User: The target is a Single Cache domain-containing protein from the Telluria group.

Target sequence: MLIFLAAALFSLGAAASGHGTPADALTLINKTAAHMVDQGAEKTFFEASNPKGRFIYRDLYIVIYDRHGKVMAHGAIPRLVGLNVYDYRDEDDKYFVREILDKASKGQQGPVDYKWVHPLTRQMQAKSAWFRQVGQYVITCGTYK

Starting minibinder: MSEKEYERDELQELKPILIAFKKAGNPNEEDKEILKDIIKEVARDFSDKELIELLYKIFFDED

Expert: All structures here are computed, and so is every verdict on whether a swap strengthens, weakens or preserves binding; none is measured.

User: The first mutant is Q12→T + I17→V, in the binder's first helix. The starting design has no reliable placement, so neither old residue has known partners. Is predicted binding weaker or stronger?

Expert: Stronger, making this the best design so far. The binder now docks, with V17 against the target's L80 and W116 and T12 grazing its R122. Smaller side chains may let the helix settle closer, though neither swap can be credited alone.

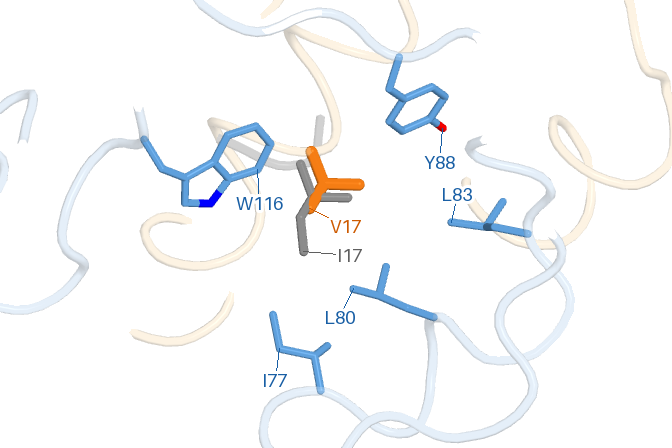
I17→V near the target's L80, Y88 and W116, with the old side chain gray, the new one orange and target residues blue. In every panel, a dashed line is a polar contact in that particular model; the discussion ignores those that don't recur across predictions.

User: Binder P16 touches the target's W116, F21 its Y88, and A24 its D87 and Y88. Would P16→S + F21→Y + A24→S hurt the predicted grip?

Expert: No, it would improve it, and all three carry forward. The pose shifts. S16 meets the target's W116 and V117 and hydrogen-bonds to the V117 backbone, Y21 stays on Y88, and S24 bonds to the backbone at D87 and R89. The new hydroxyl bonds plausibly help, as might removing a helix-disrupting proline.

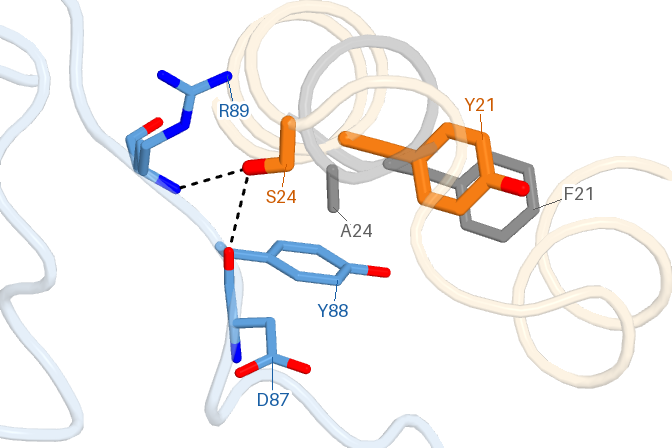
A24→S and F21→Y beside the target's D87, Y88 and R89.

User: Binder K23 forms a salt bridge with the target's D93 and a backbone hydrogen bond with R89. What's the predicted binding outcome of K23→R?

Expert: No meaningful shift, so K23 stays. Arginine keeps both interactions and adds hydrogen bonds to the target's backbone at D90 and E91. Either positive side chain seems to satisfy this acidic loop.

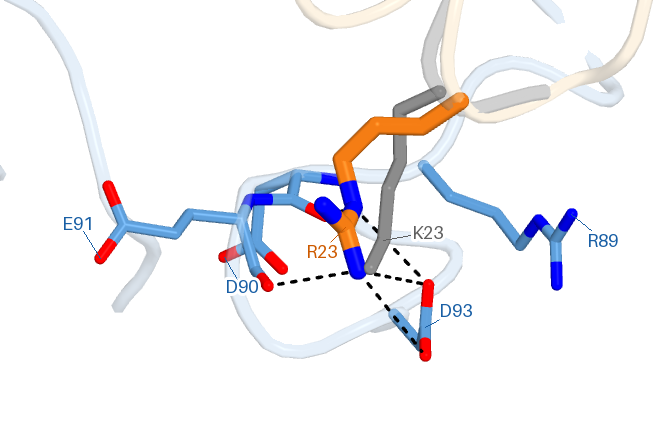
K23→R with the target's R89, D90, E91 and D93.

User: L51, in the binder's third helix, has no lasting contact with the target. What affinity change is expected for L51→F?

Expert: None to speak of, and the swap is not kept. The ring finds no partner on the target either. Binder N28 and D31 pick up contacts with the target's N84, without evident benefit.

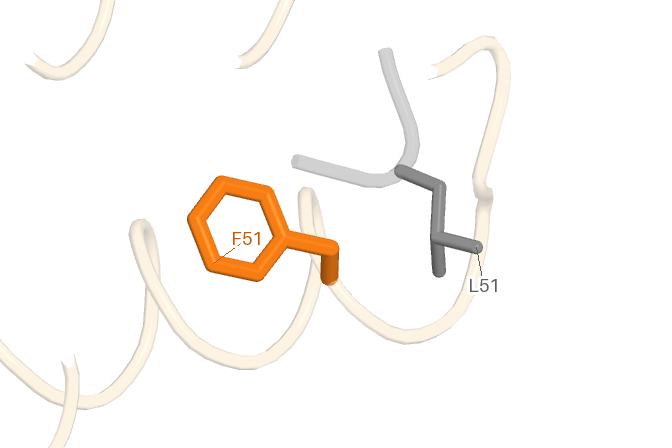
L51→F, with the old binder laid onto the new pose and no target residue close enough to draw.

User: Binder T12 rests on the target's V117 and P119, and second-helix I38 on its R79 and L80. Up, down or flat: how does T12→A + I38→T affect modelled binding?

Expert: Up, giving a new best design so far. A12 keeps the target's V117 but leaves P119, while T38 retains both partners. Binder K15 also reaches V117. Alanine may fit this spot better and favors helix formation, but the threonine could contribute too.

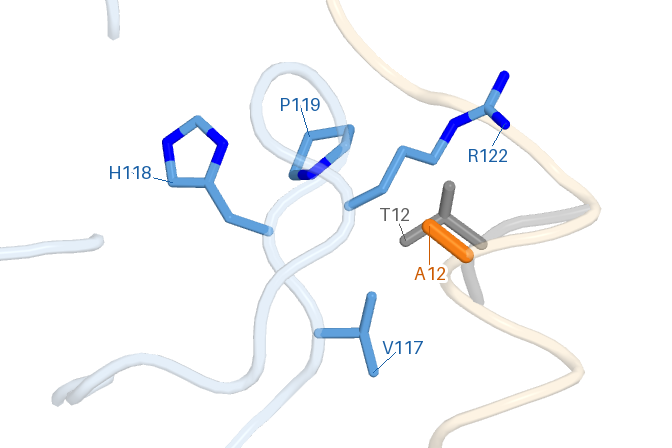
T12→A facing the target's V117, H118, P119 and R122.

User: Binder R8 lies against the target's Y61 and A76, A12 against V117, and A20 against Y88. Is the R8→I + A12→I + A20→S mutant predicted to be weaker or stronger?

Expert: Weaker, so it is dropped. I8 only brushes the target's R122, I12 spreads across V117, P119 and R122, and S20 adds W116 and a bond to the R89 backbone. The pose moves, and binder E13 loses its hydrogen bond to the target's H74 and its packing with Y61. Bulk at position 12 may be displacing the helix.

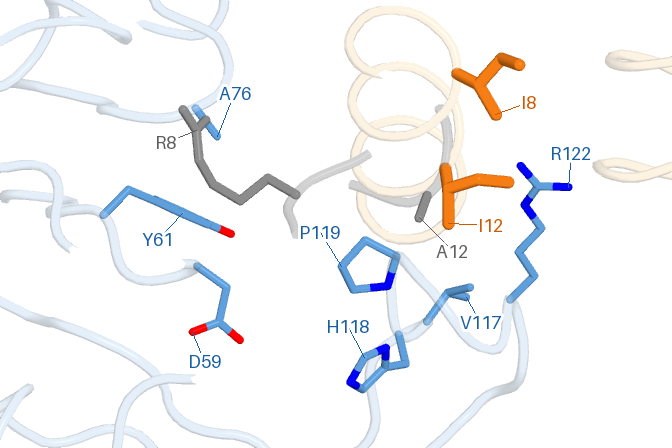
A12→I and R8→I among the target's Y61, A76, V117, P119 and R122.

User: Binder S16 touches the target's W116 and V117 and hydrogen-bonds to the V117 backbone. Would S16→V hurt the modelled grip?

Expert: Yes, it would weaken it greatly, and serine stays. Valine touches the same residues but has no hydroxyl for the bond. Binder E13 also loses the target's H74 and I77. The small polar side chain probably holds the helix in register along the target's strand.

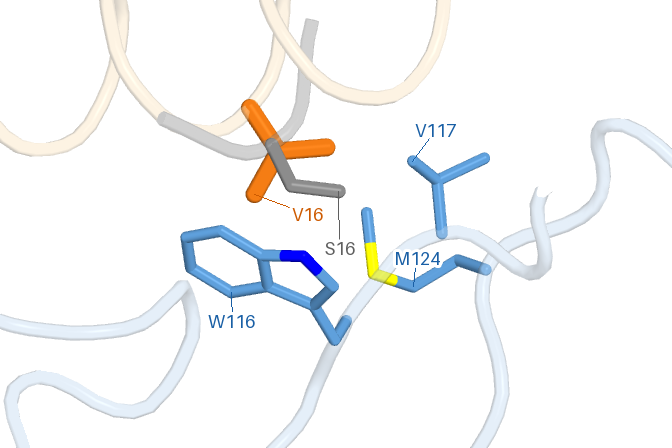
S16→V beside the target's W116, V117 and M124.

User: Binder S2 sits in a loop without a regular partner, and I19 leans on the target's M124. What's the predicted outcome of S2→A + I19→V?

Expert: No meaningful shift, and neither is adopted. A2 remains free and V19 still reaches the target's M124, so isoleucine's extra carbon appears dispensable.

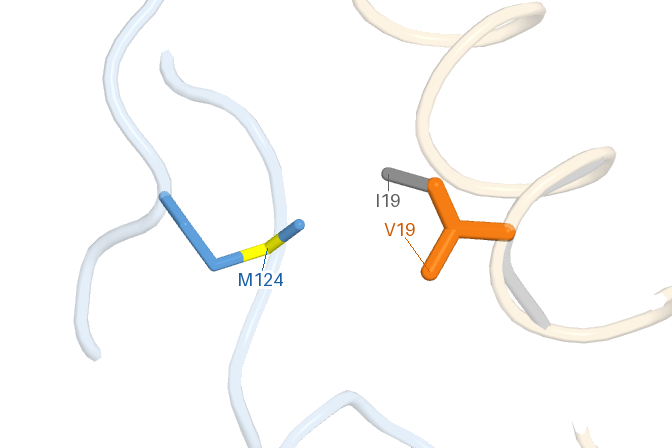
I19→V next to the target's M124.

User: Binder E10 contacts the target's I77, A12 its V117, and S24 now its Y88. What affinity change is expected for E10→D + A12→V + S24→D?

Expert: A decrease, so the mutant is discarded. In a shifted pose, D10 just skims the target's A76 and I77, V12 adds P119, and D24 lands near the negative D87. Charge repulsion, shorter reach at 10 and crowding at 12 are all possible causes.

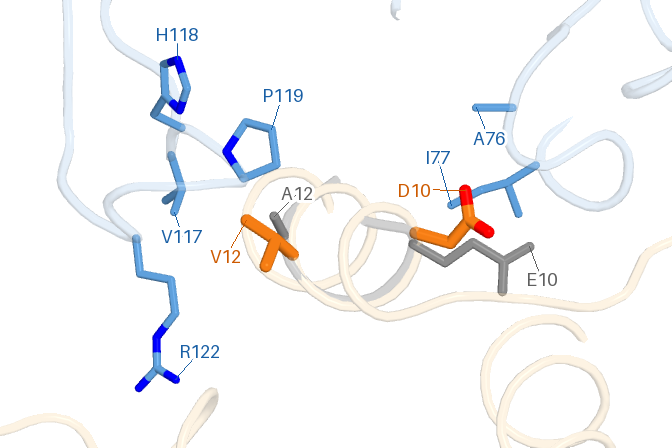
A12→V and E10→D near the target's A76, I77, V117 and P119.

User: Binder R8 still lies against the target's Y61 and A76. Up, down or flat: what does R8→N do to predicted binding?

Expert: Up, and this becomes the best design so far. N8 itself makes no persistent contact, but binder I34 gains the target's L80 and binder V42 its I77. Shedding a long, charged side chain may let the second helix seat better.

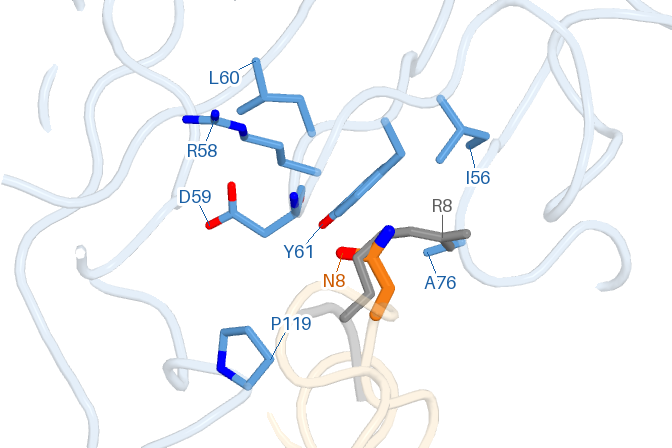
R8→N with the target's R58, D59, Y61, A76 and P119.

User: Binder E3 and N8 have no fixed partners, while E13 hydrogen-bonds to the target's Y61, H74 and W116 and touches I77. Is E3→Q + N8→I + E13→V predicted to be weaker or stronger?

Expert: Weaker, and it is set aside. Q3 stays free, I8 nestles among the target's I56, D59, Y61 and A76, and V13 touches Y61, A76 and I77. Valine cannot replace the glutamate's hydrogen bonds, which is the likeliest cost, although the swaps are not separated.

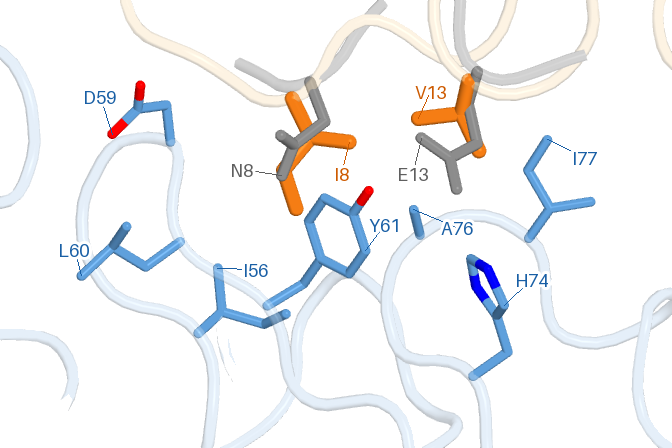
E13→V and N8→I among the target's I56, D59, Y61, H74, A76 and I77.

User: Binder E13 has that same network, L11 grazes the target's R122, and D37 grazes its R79. Would L11→K + E13→R + D37→Q hurt the predicted grip?

Expert: Yes, severely, so nothing is kept. The binder no longer docks with any certainty, leaving no new contacts to read. Arginine presumably cannot accept the hydrogen bonds that glutamate did, and lysine near the target's R122 may add repulsion.

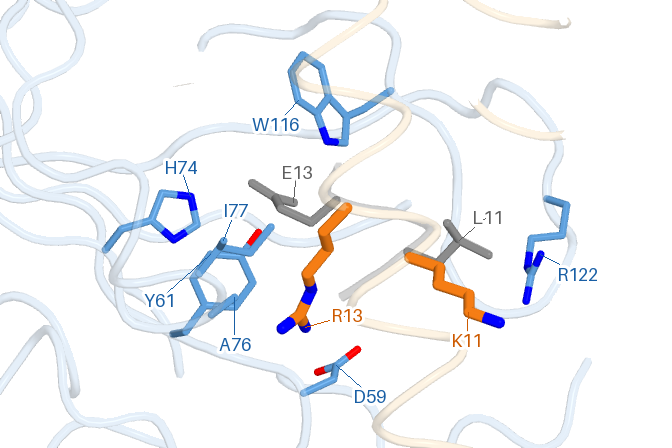
E13→R and L11→K with the target's Y61, H74, W116 and R122.

User: In the binder's second helix, D31 touches the target's L83 and hydrogen-bonds to Y88 and the N84 backbone. What's the modelled outcome of D31→N?

Expert: A reduction, so aspartate stays. Asparagine keeps the target's L83 and N84 but loses the bond to Y88. The shapes are nearly identical, which suggests the charged carboxylate is the better acceptor for the tyrosine hydroxyl.

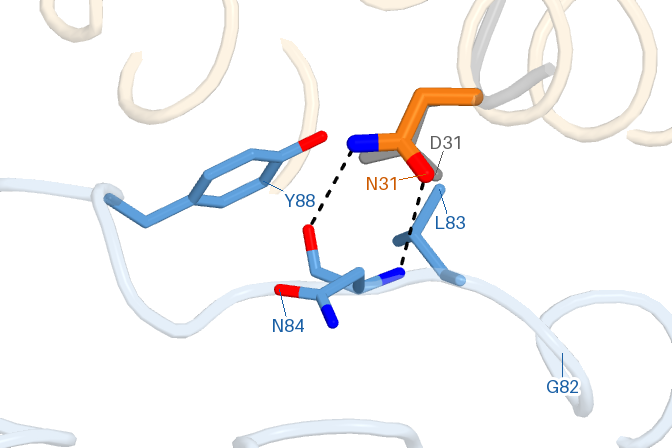
D31→N beside the target's L83, N84 and Y88.

User: Binder D9 touches the target's P119, E10 its I77, and K23 its R89, E91 and D93. What affinity change is expected for D9→M + E10→L + K23→R?

Expert: An increase, and this is now the best design so far. M9 covers the target's Y61 and A76, L10 meets I77, and R23 keeps the D93 salt bridge while bonding to the E91 backbone. Binder Y6 gains the target's P51 and a bond to its A76 backbone. Since K23→R alone was neutral earlier, the benefit probably comes from replacing acids with nonpolar side chains at a hydrophobic patch.

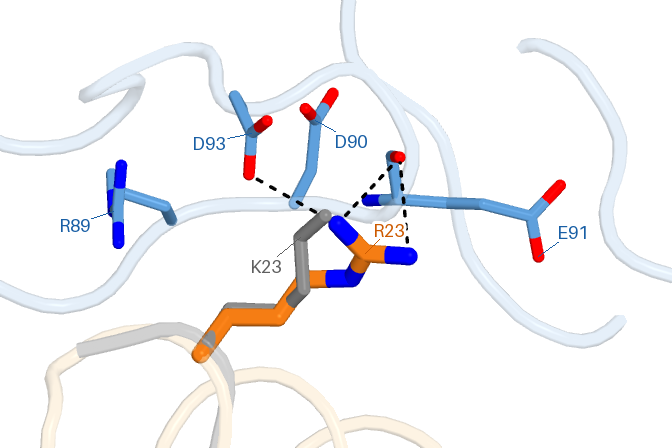
K23→R against the target's R89, D90, E91 and D93.

User: Binder A12 now touches the target's V117 and P119, D31 retains its bonds to N84 and Y88, and K36 has no partner. Up, down or flat: how does A12→T + D31→N + K36→L affect predicted binding?

Expert: Down sharply, and it is dropped. T12 adds the target's H118, N31 again loses Y88, and L36 stays unengaged. The salt bridge that binder D37 makes with the target's R79 also goes. D31→N was costly alone, and the other swaps may compound that.

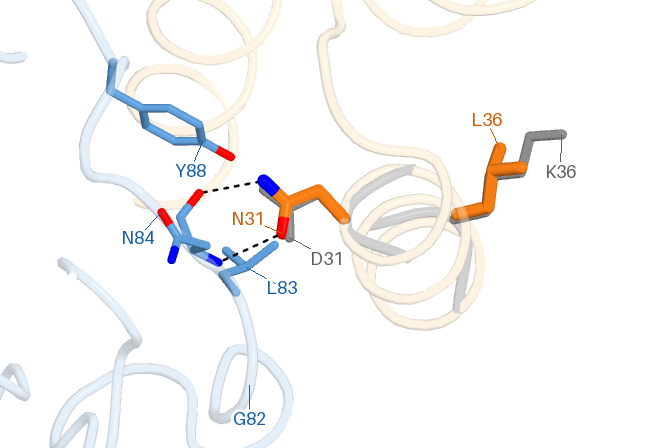
D31→N and K36→L, with the target's G82, L83, N84 and Y88.

User: Binder K4, E29 and L51 all lack a lasting hold on the target. Is K4→E + E29→K + L51→F predicted to be weaker or stronger?

Expert: Weaker, so none carries forward. The new residues don't engage the target either, yet the bridge from binder D37 to target R79 disappears. The contacts don't show why; the charge reversals might act indirectly.

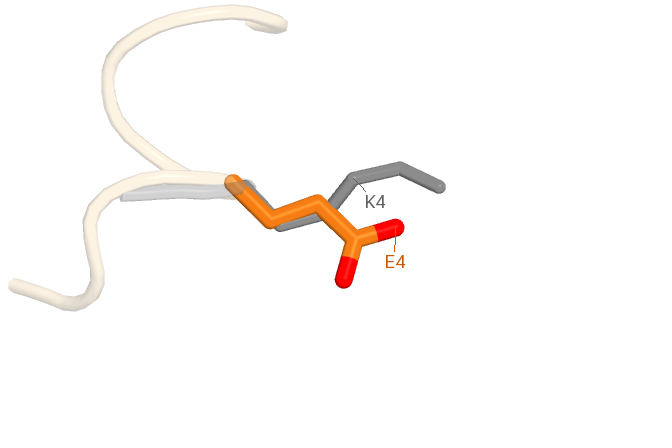
K4→E, with no target residue near enough to draw.

User: Binder A12 sits on the target's V117 and P119, and L51 remains clear of the target. Would A12→T + L51→F hurt the modelled grip?

Expert: Yes, it would weaken it, and both are left out. T12 extends to the target's H118 and R122, and F51 brushes R122. Meanwhile binder N8 loses the target's P119, and binder I19 its M124. L51→F was neutral in an earlier design, so threonine nudging the helix away is the likelier explanation.

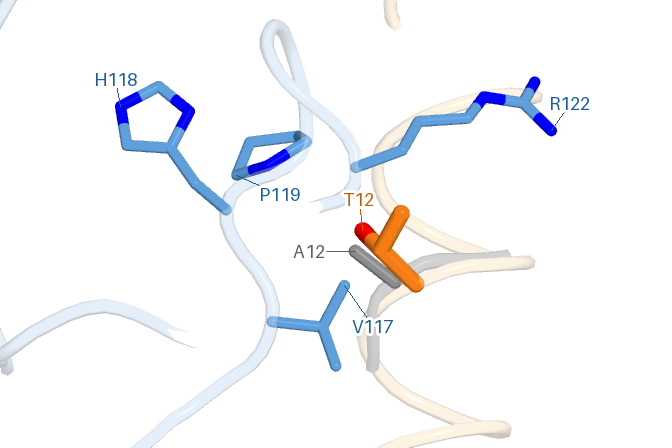
A12→T facing the target's V117, H118, P119 and R122.

User: Which design is best overall?

Expert: The one completed by D9→M + E10→L + K23→R. It is predicted to bind far better than the start, with a confidently modelled interface.

Final sequence: MSEKEYENMLLAELKSVLIAYKRSGNPNEEDKEILKDTIKEVARDFSDKELIELLYKIFFDED

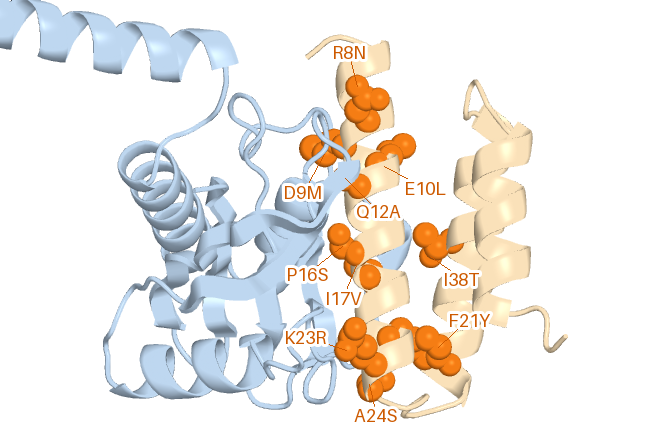
The final complex, with the target pale blue, the binder pale orange and side chains that differ from the start as orange spheres.

User: What does this target want from a binder?

Expert: The predictions favor a first helix anchored by precise polar contacts. Binder E13 hydrogen-bonds to the target's Y61, H74 and W116, and S16 to its V117 backbone. From the second helix, D31 bonds to the target's N84 and Y88. Single swaps support positions 16 and 31, while the case for 13 rests on combined mutants.

Around these, the models favor nonpolar packing: binder M9 and L10 on the target's Y61, A76 and I77, V17 on W116, A20 and Y21 on Y88, and I34 and L35 on L83. Binder position 12 does best with alanine against the target's V117 and P119, and asparagine beats arginine at 8. Lysine or arginine at 23 complements the target's D93, while binder D37, T38 and E41 meet its R79.

The predictions argue against valine at binder position 16 and against removing the carboxylate at 31. With less certainty, since other swaps came along, they also disfavor replacing E13, enlarging A12, and putting an acid at 24 beside the target's D87.